# Single substitutions in a nanobody directed against bacterial thioredoxin

The target was a bacterial thioredoxin, with the sequence: MAVEYTDANFKEKVLDSEKLTMVDFWAEWCGPCRAIGPVVEELSKEYNGSVNIGKVNVDQNPQLSINYGITSIPAIIFVKGGKVVDKLVGAQPKSNFVKKIEALK

The starting binder was a nanobody (VHH) of 118 residues: ELQLVESGGGLVQAGGSLTVSCAASGFTISDYNMHWSRQAPGKERELVATIKRKGSTAYADTVKGRFTISRDNAKNTLYLQMNSLKPEDTAMYYCARFDASDGEQDYWGQGTQVTVSG

Here is the predicted structure of the unmutated complex.
Amino acid sequence: MAVEYTDANFKEKVLDSEKLTMVDFWAEWCGPCRAIGPVVEELSKEYNGSVNIGKVNVDQNPQLSINYGITSIPAIIFVKGGKVVDKLVGAQPKSNFVKKIEALK
Amino acid sequence: ELQLVESGGGLVQAGGSLTVSCAASGFTISDYNMHWSRQAPGKERELVATIKRKGSTAYADTVKGRFTISRDNAKNTLYLQMNSLKPEDTAMYYCARFDASDGEQDYWGQGTQVTVSG
């Protein structure tokens, strides 16, 4: 299942990980964000054990929003080796996420 | 209709202080996450401070401890108090509403210039 990333756990769960991490920035009031939620959950099951997949609620995690320059949502970042290695903005089909993951993992 | 008007910029010596303001009309700022960004010539726009709908705040590392974002809901106005200013803080400062759409809606005003000499 998709992991909940927070201002408090992001370093441990994402930055310190050697695995590729896909991070979905969302909020409850964001209609398009809810459309990609099921896709993110599917991917978290499919890549369990090989790619970290999780979500950040931007209302509850203001520091992460600002650290990664998130000014609109949905926004997806891909982190590897403690660095952002790619970004997707806006709702995307599942195949685009898979292409990014396979290229980056 | 929807309007964000930044003001209060100017020329300040290094080490000085300045407050910039952003008057909003057409919407209620406390219903939204709001932020300040800045852009220096030849640089990409940098997000410097955010205030969330419920009041929590965060800052870019480059300004943390020196800048304070706040709002006055009665005046529908966002503020950025800038202390211990450095030449590196020289930029056009913009307030904006955090948007929730596939195509970002541009709710930026014209900005207010802050120039730090020193």

Residues are numbered sequentially along each chain, without an antibody numbering scheme. The site on the target comprised helical residues P32, V58, D59, P62, Q63, S65 and I66, strand residue V89, and loop residues W29, C30, N61, G69 to P74, G90 and A91. Initially, the binder's CDR2 lay against the helical part, CDR3 ran along the loops, and CDR1 and framework residue L47 touched both. All structures and changes in binding described here were computed, and none was measured. Each variant was made from, and compared with, the best design at that point, termed the reference.

(1) Y59V shortened a CDR2 residue whose backbone was hydrogen-bonded to target Q63. Against the starting design, the variant won on predicted affinity and became the reference. Valine kept the backbone bond, while binder T50 gained contact with target P62, and binder K52 with target V58 and D59. The benefit may therefore have been indirect, with the smaller side chain letting CDR2 settle against the target.

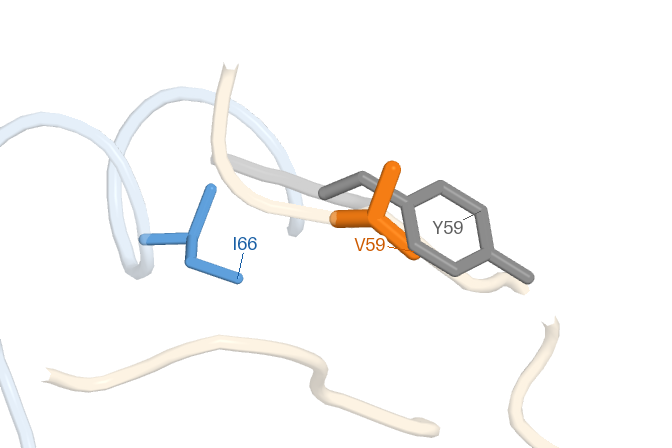
Y59V is shown near target I66, with the old side chain in gray, the new one in orange and the target in blue. Each close-up shows one of several predicted models, with close polar atoms joined by dashes; the discussion ignores those that don't recur across predictions.

(2) T50Y placed an aromatic ring in CDR2, where threonine had rested against target P62 and I66. The variant was predicted to be a far worse binder. It could not be placed reliably on the target, so its contacts were unknown, but tyrosine may have been too large for the space beside the helix.

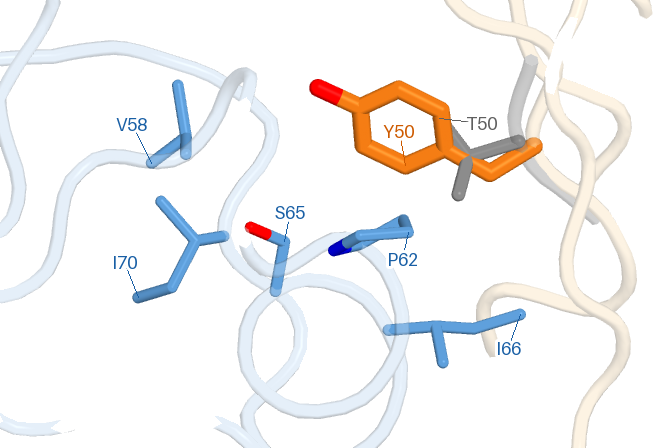
T50Y is shown with target V58, P62, S65, I66 and I70.

(3) D99N removed the charge from a CDR3 residue that touched target S72 and made backbone-to-backbone hydrogen bonds with target T71 and I73. Binding was expected to hold, and the reference was retained. Asparagine only grazed target W29 and I73. The charge appeared dispensable, although the contacts did not explain why losing the backbone bonds cost so little.

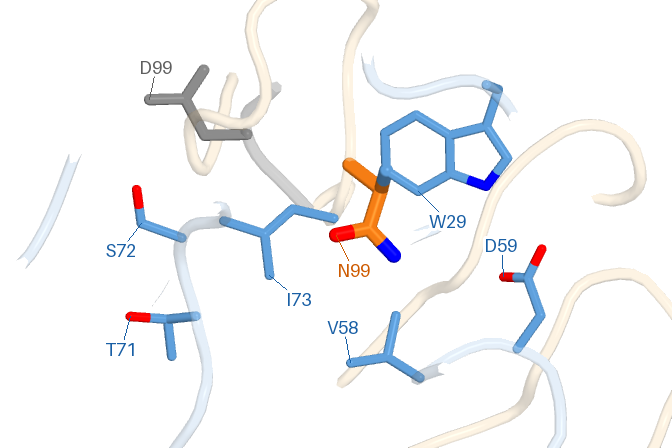
D99N is shown among target W29, V58, D59 and T71 to I73.

(4) D99L replaced the same aspartate, paired with the backbone of target T71 and I73, with a hydrophobic residue. The variant was predicted to bind about as strongly as the reference and was not kept. Leucine preserved the backbone bonds and the contact with target S72, while binder F98 gained contact with target V58, and binder D102 with target P32. An interaction made largely through the main chain would plausibly tolerate such different side chains.

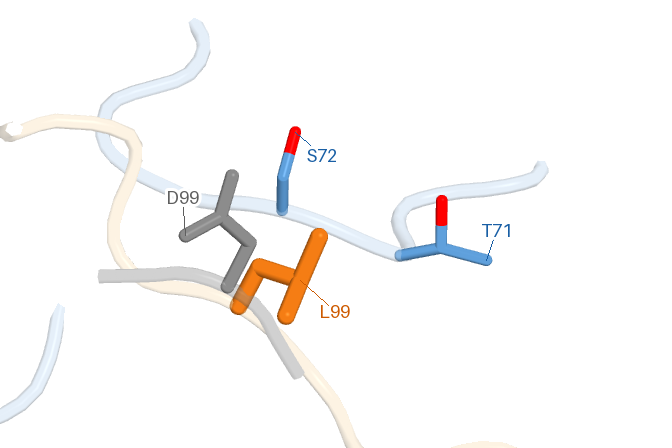
D99L is shown beside target T71 and S72.

(5) R53Y exchanged a CDR2 arginine that lay against target W29 and formed a salt bridge with target D59. The substitution made no appreciable difference to computed binding and was not adopted. Tyrosine packed against target D59, and binder D99 lost contact with target S72. Either the salt bridge contributed little, or the ring's packing made up for it.

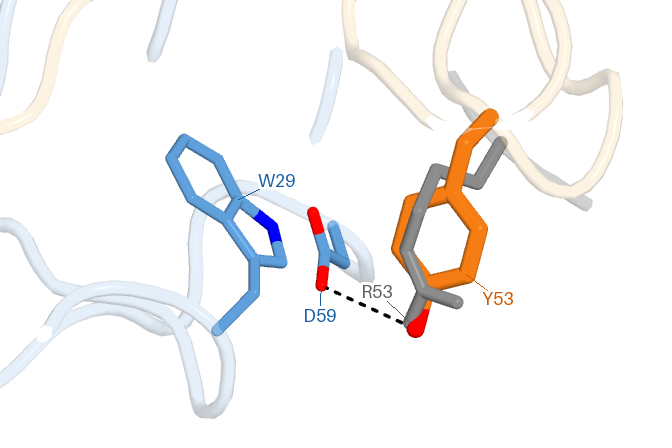
R53Y is shown with target W29 and D59.

(6) F98R introduced a positive charge into CDR3, where phenylalanine had contacted target I70 and T71. Against the reference, the variant lost heavily on predicted affinity. No dependable binding geometry emerged. A likely reason was the cost of burying a charged group among largely nonpolar target residues such as W29, V58 and I70.

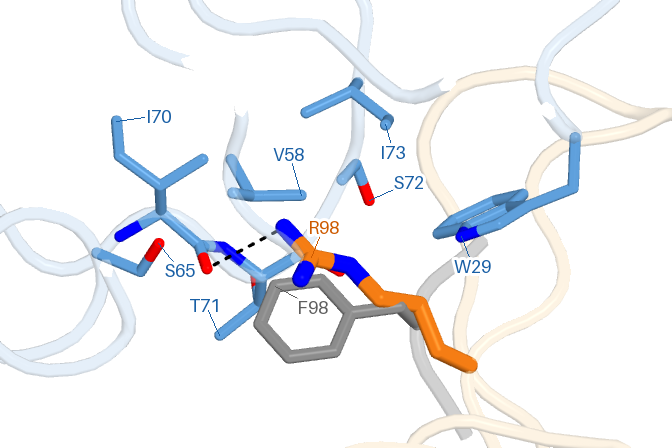
F98R is shown among target W29, V58, S65 and I70 to I73.

(7) T50R put a long, charged side chain in place of the threonine touching target P62 and I66. The prediction was for a much poorer binder, and its position on the target was left uncertain. Since arginine and tyrosine differ in chemistry but are both much larger than threonine, crowding was the simplest shared explanation.

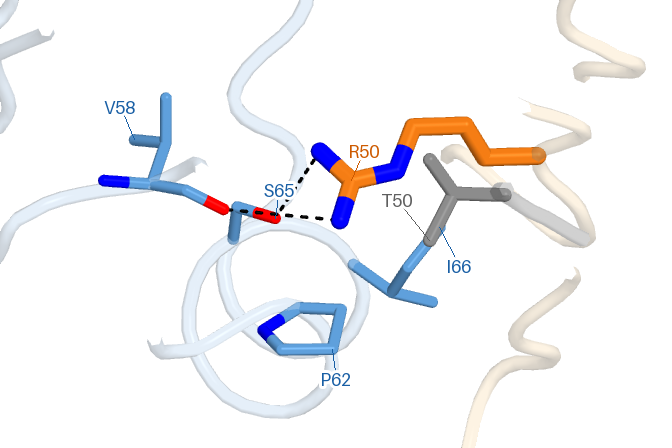
T50R is shown with target V58, P62, S65 and I66.

(8) F98L replaced the ring that contacted target I70 and T71 with a smaller, branched hydrocarbon. Binding was expected to rise, and the variant, carrying both Y59V and F98L, became the reference. Leucine packed against target W29, V58, T71 and S72, although binder D99 lost its backbone bond to target T71 and its contact with target S72. Leucine may have fitted this nonpolar patch more comfortably. Phenylalanine had reached the same residues in the starting structure, however, so the contacts alone did not establish the cause.

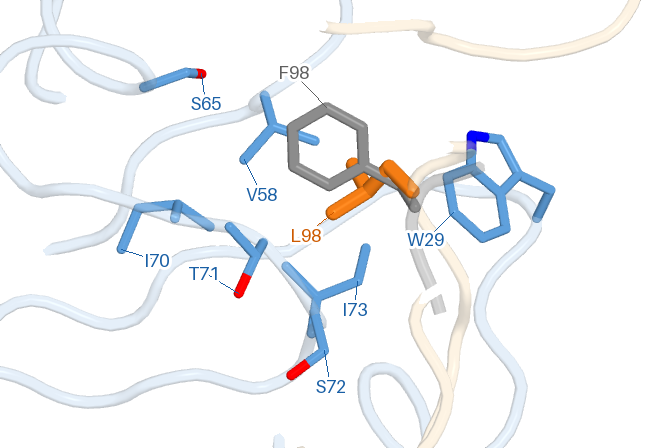
F98L is shown among target W29, V58, S65 and I70 to I73.

(9) N33F substituted a nonpolar ring for the CDR1 asparagine that was hydrogen-bonded to target D59. The variant was predicted to bind far less strongly than the reference. Phenylalanine lay against target V58 and D59, and the hydrogen bond from binder K52 moved from the backbone of target V58 to that of D59. Binder L98 gained contact with target I73, but binder L47 and T50 parted from target T71 and P62, respectively. The ring probably deprived the carboxylate of a polar partner while displacing nearby packing.

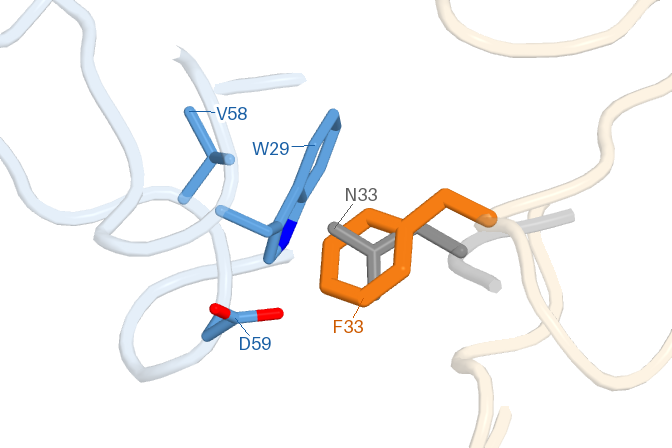
N33F is shown with target W29, V58 and D59.

(10) S101R lengthened a CDR3 residue whose backbone was hydrogen-bonded to that of target I73. The substitution left modelled binding essentially unchanged and was not carried forward. Arginine retained the backbone bond and added both packing and a hydrogen bond with target S72. These gains may have been offset by the cost of ordering a flexible side chain.

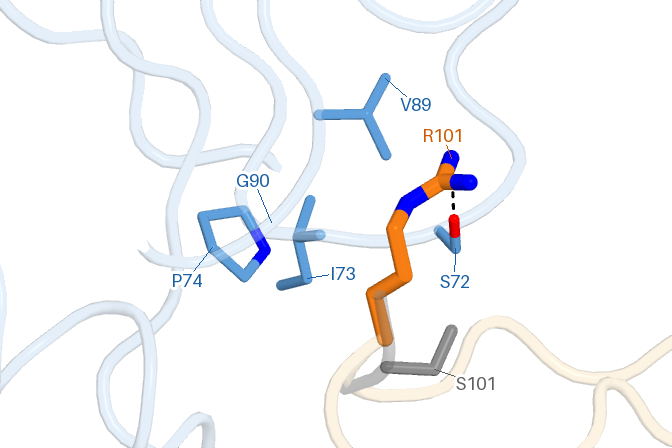
S101R is shown with target S72, I73, P74, V89 and G90.

(11) A58S added a hydroxyl to the CDR2 alanine that sat against target P62 and Q63. Compared with the reference, the variant lost by a wide margin on predicted affinity. It yielded no trustworthy arrangement of the complex. So large an effect from so small a change suggested a close nonpolar fit, without room or a hydrogen-bonding partner for the hydroxyl.

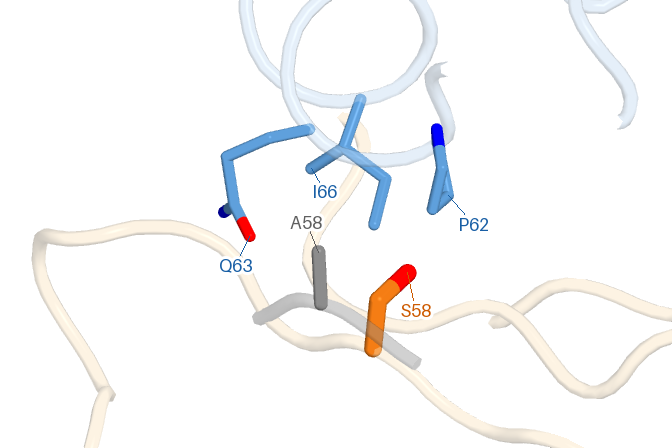
A58S is shown beside target P62, Q63 and I66.

(12) D102E extended an acidic CDR3 residue that only brushed target V89, G90 and A91. The change was computed to be probably neutral, and the reference stood. Glutamate made the same faint contacts, as would be expected of a position at the rim of the interface.

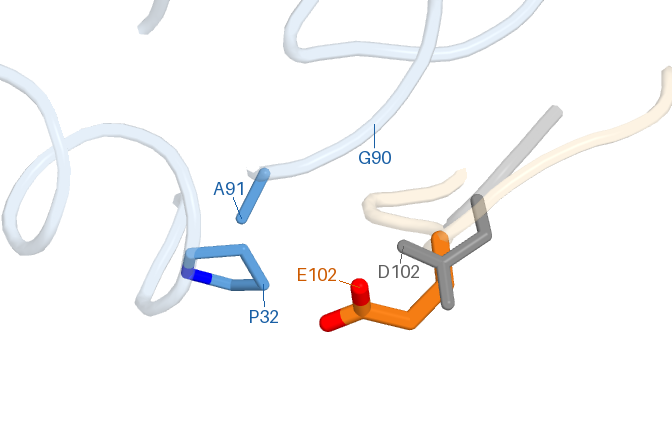
D102E is shown near target P32, G90 and A91.

(13) T57N placed an amide at a CDR2 position in marginal contact with target P62. Binding was expected to remain level, and the substitution was not retained. Asparagine engaged that proline just as lightly, which suggested that this side chain, unlike that of neighbouring binder A58, lay outside the closely packed region.

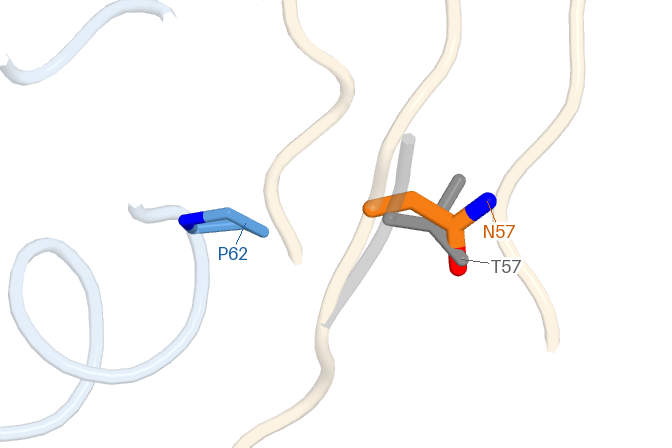
T57N is shown near target P62.

(14) K52Q neutralised a CDR2 lysine that was hydrogen-bonded to target S65 and the backbone of target V58, and lay along target V58, D59 and P62. The variant was predicted to bind less strongly than the reference. Glutamine kept the backbone bond and the proline contact, but lost the bond to target S65 and the remaining packing. Lysine's greater reach, and perhaps its charge near target D59, seemed better suited to spanning this surface.

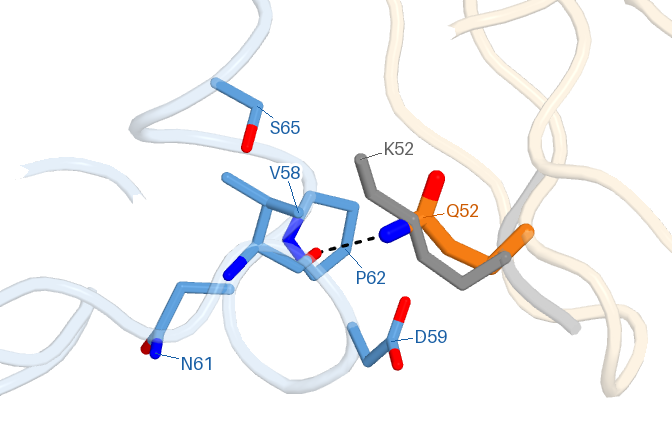
K52Q is shown with target V58, D59, N61, P62 and S65.

(15) R53W put an indole in place of the arginine that formed a salt bridge with target D59. The substitution made predicted binding far worse, and no bound orientation could be assigned with confidence. Loss of the salt bridge was an insufficient explanation, because tyrosine had been tolerated, albeit before F98L was adopted. The broader fused rings may have been hard to accommodate beside target W29 and D59.

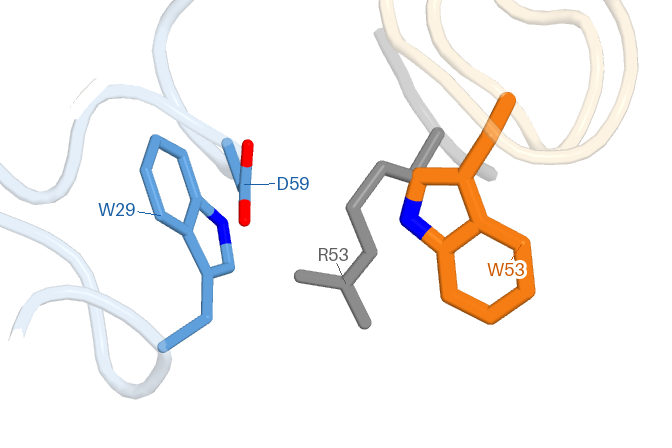
R53W is shown with target W29 and D59.

(16) D106Y replaced a CDR3 aspartate that both touched and hydrogen-bonded to target T71. Against the reference, the variant lost on predicted affinity. Tyrosine made no persistent contact with the target, suggesting that the short carboxylate met the threonine in a geometry that the ring could not reproduce.

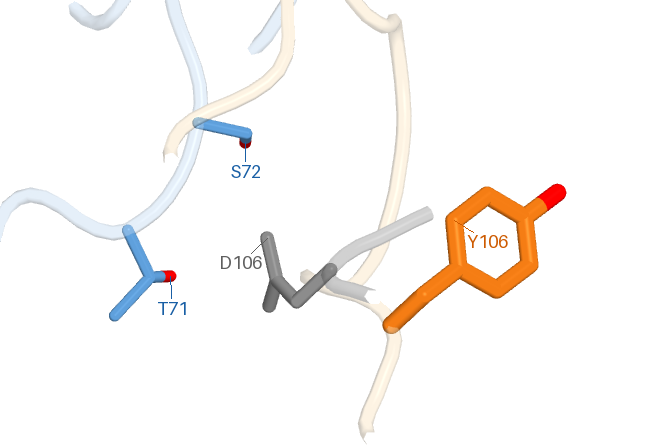
D106Y is shown beside target T71 and S72.

The best design overall was variant 8, which combined Y59V and F98L. It was predicted to bind far better than the starting nanobody, and its interface was modelled with moderate confidence.

Its sequence was: ELQLVESGGGLVQAGGSLTVSCAASGFTISDYNMHWSRQAPGKERELVATIKRKGSTAVADTVKGRFTISRDNAKNTLYLQMNSLKPEDTAMYYCARLDASDGEQDYWGQGTQVTVSG

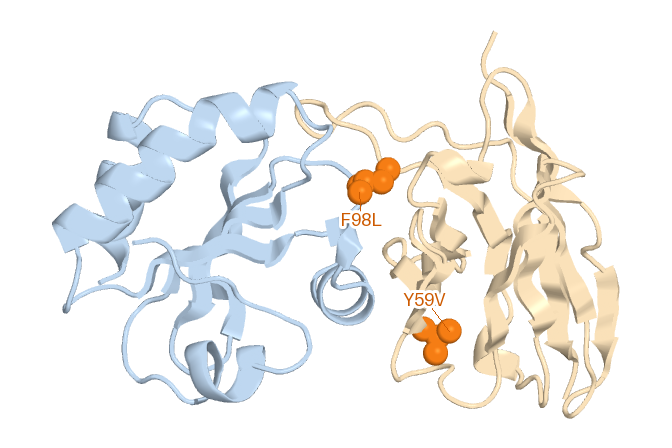
The final complex is shown with the target in pale blue, the binder in pale orange and the side chains introduced by Y59V and F98L as orange spheres.

Taken together, the predictions favoured compact side chains where the binder packed against the target: leucine at binder position 98 against target W29, V58, T71 and S72, threonine at 50 against target P62 and I66, and alanine at 58 against target P62 and Q63. Valine was preferred to tyrosine at binder position 59, apparently for indirect reasons. Binder H35, L47 and A100 supplied further packing but were not varied.

Around this packing, the predictions favoured keeping specific polar partners: binder N33 for target D59, binder K52 for target S65 and the V58 backbone, and binder D106 for target T71. Binder position 53 accepted arginine or tyrosine. Binder positions 99 and 101, which bonded through their backbones, and the peripheral positions 57 and 102 tolerated the substitutions tried without predicted benefit. The binder changes to avoid, on these predictions, were bulk at 50, a positive charge at 98, a hydroxyl at 58, tryptophan at 53, glutamine at 52, and aromatic rings in place of the hydrogen-bonding side chains at 33 and 106.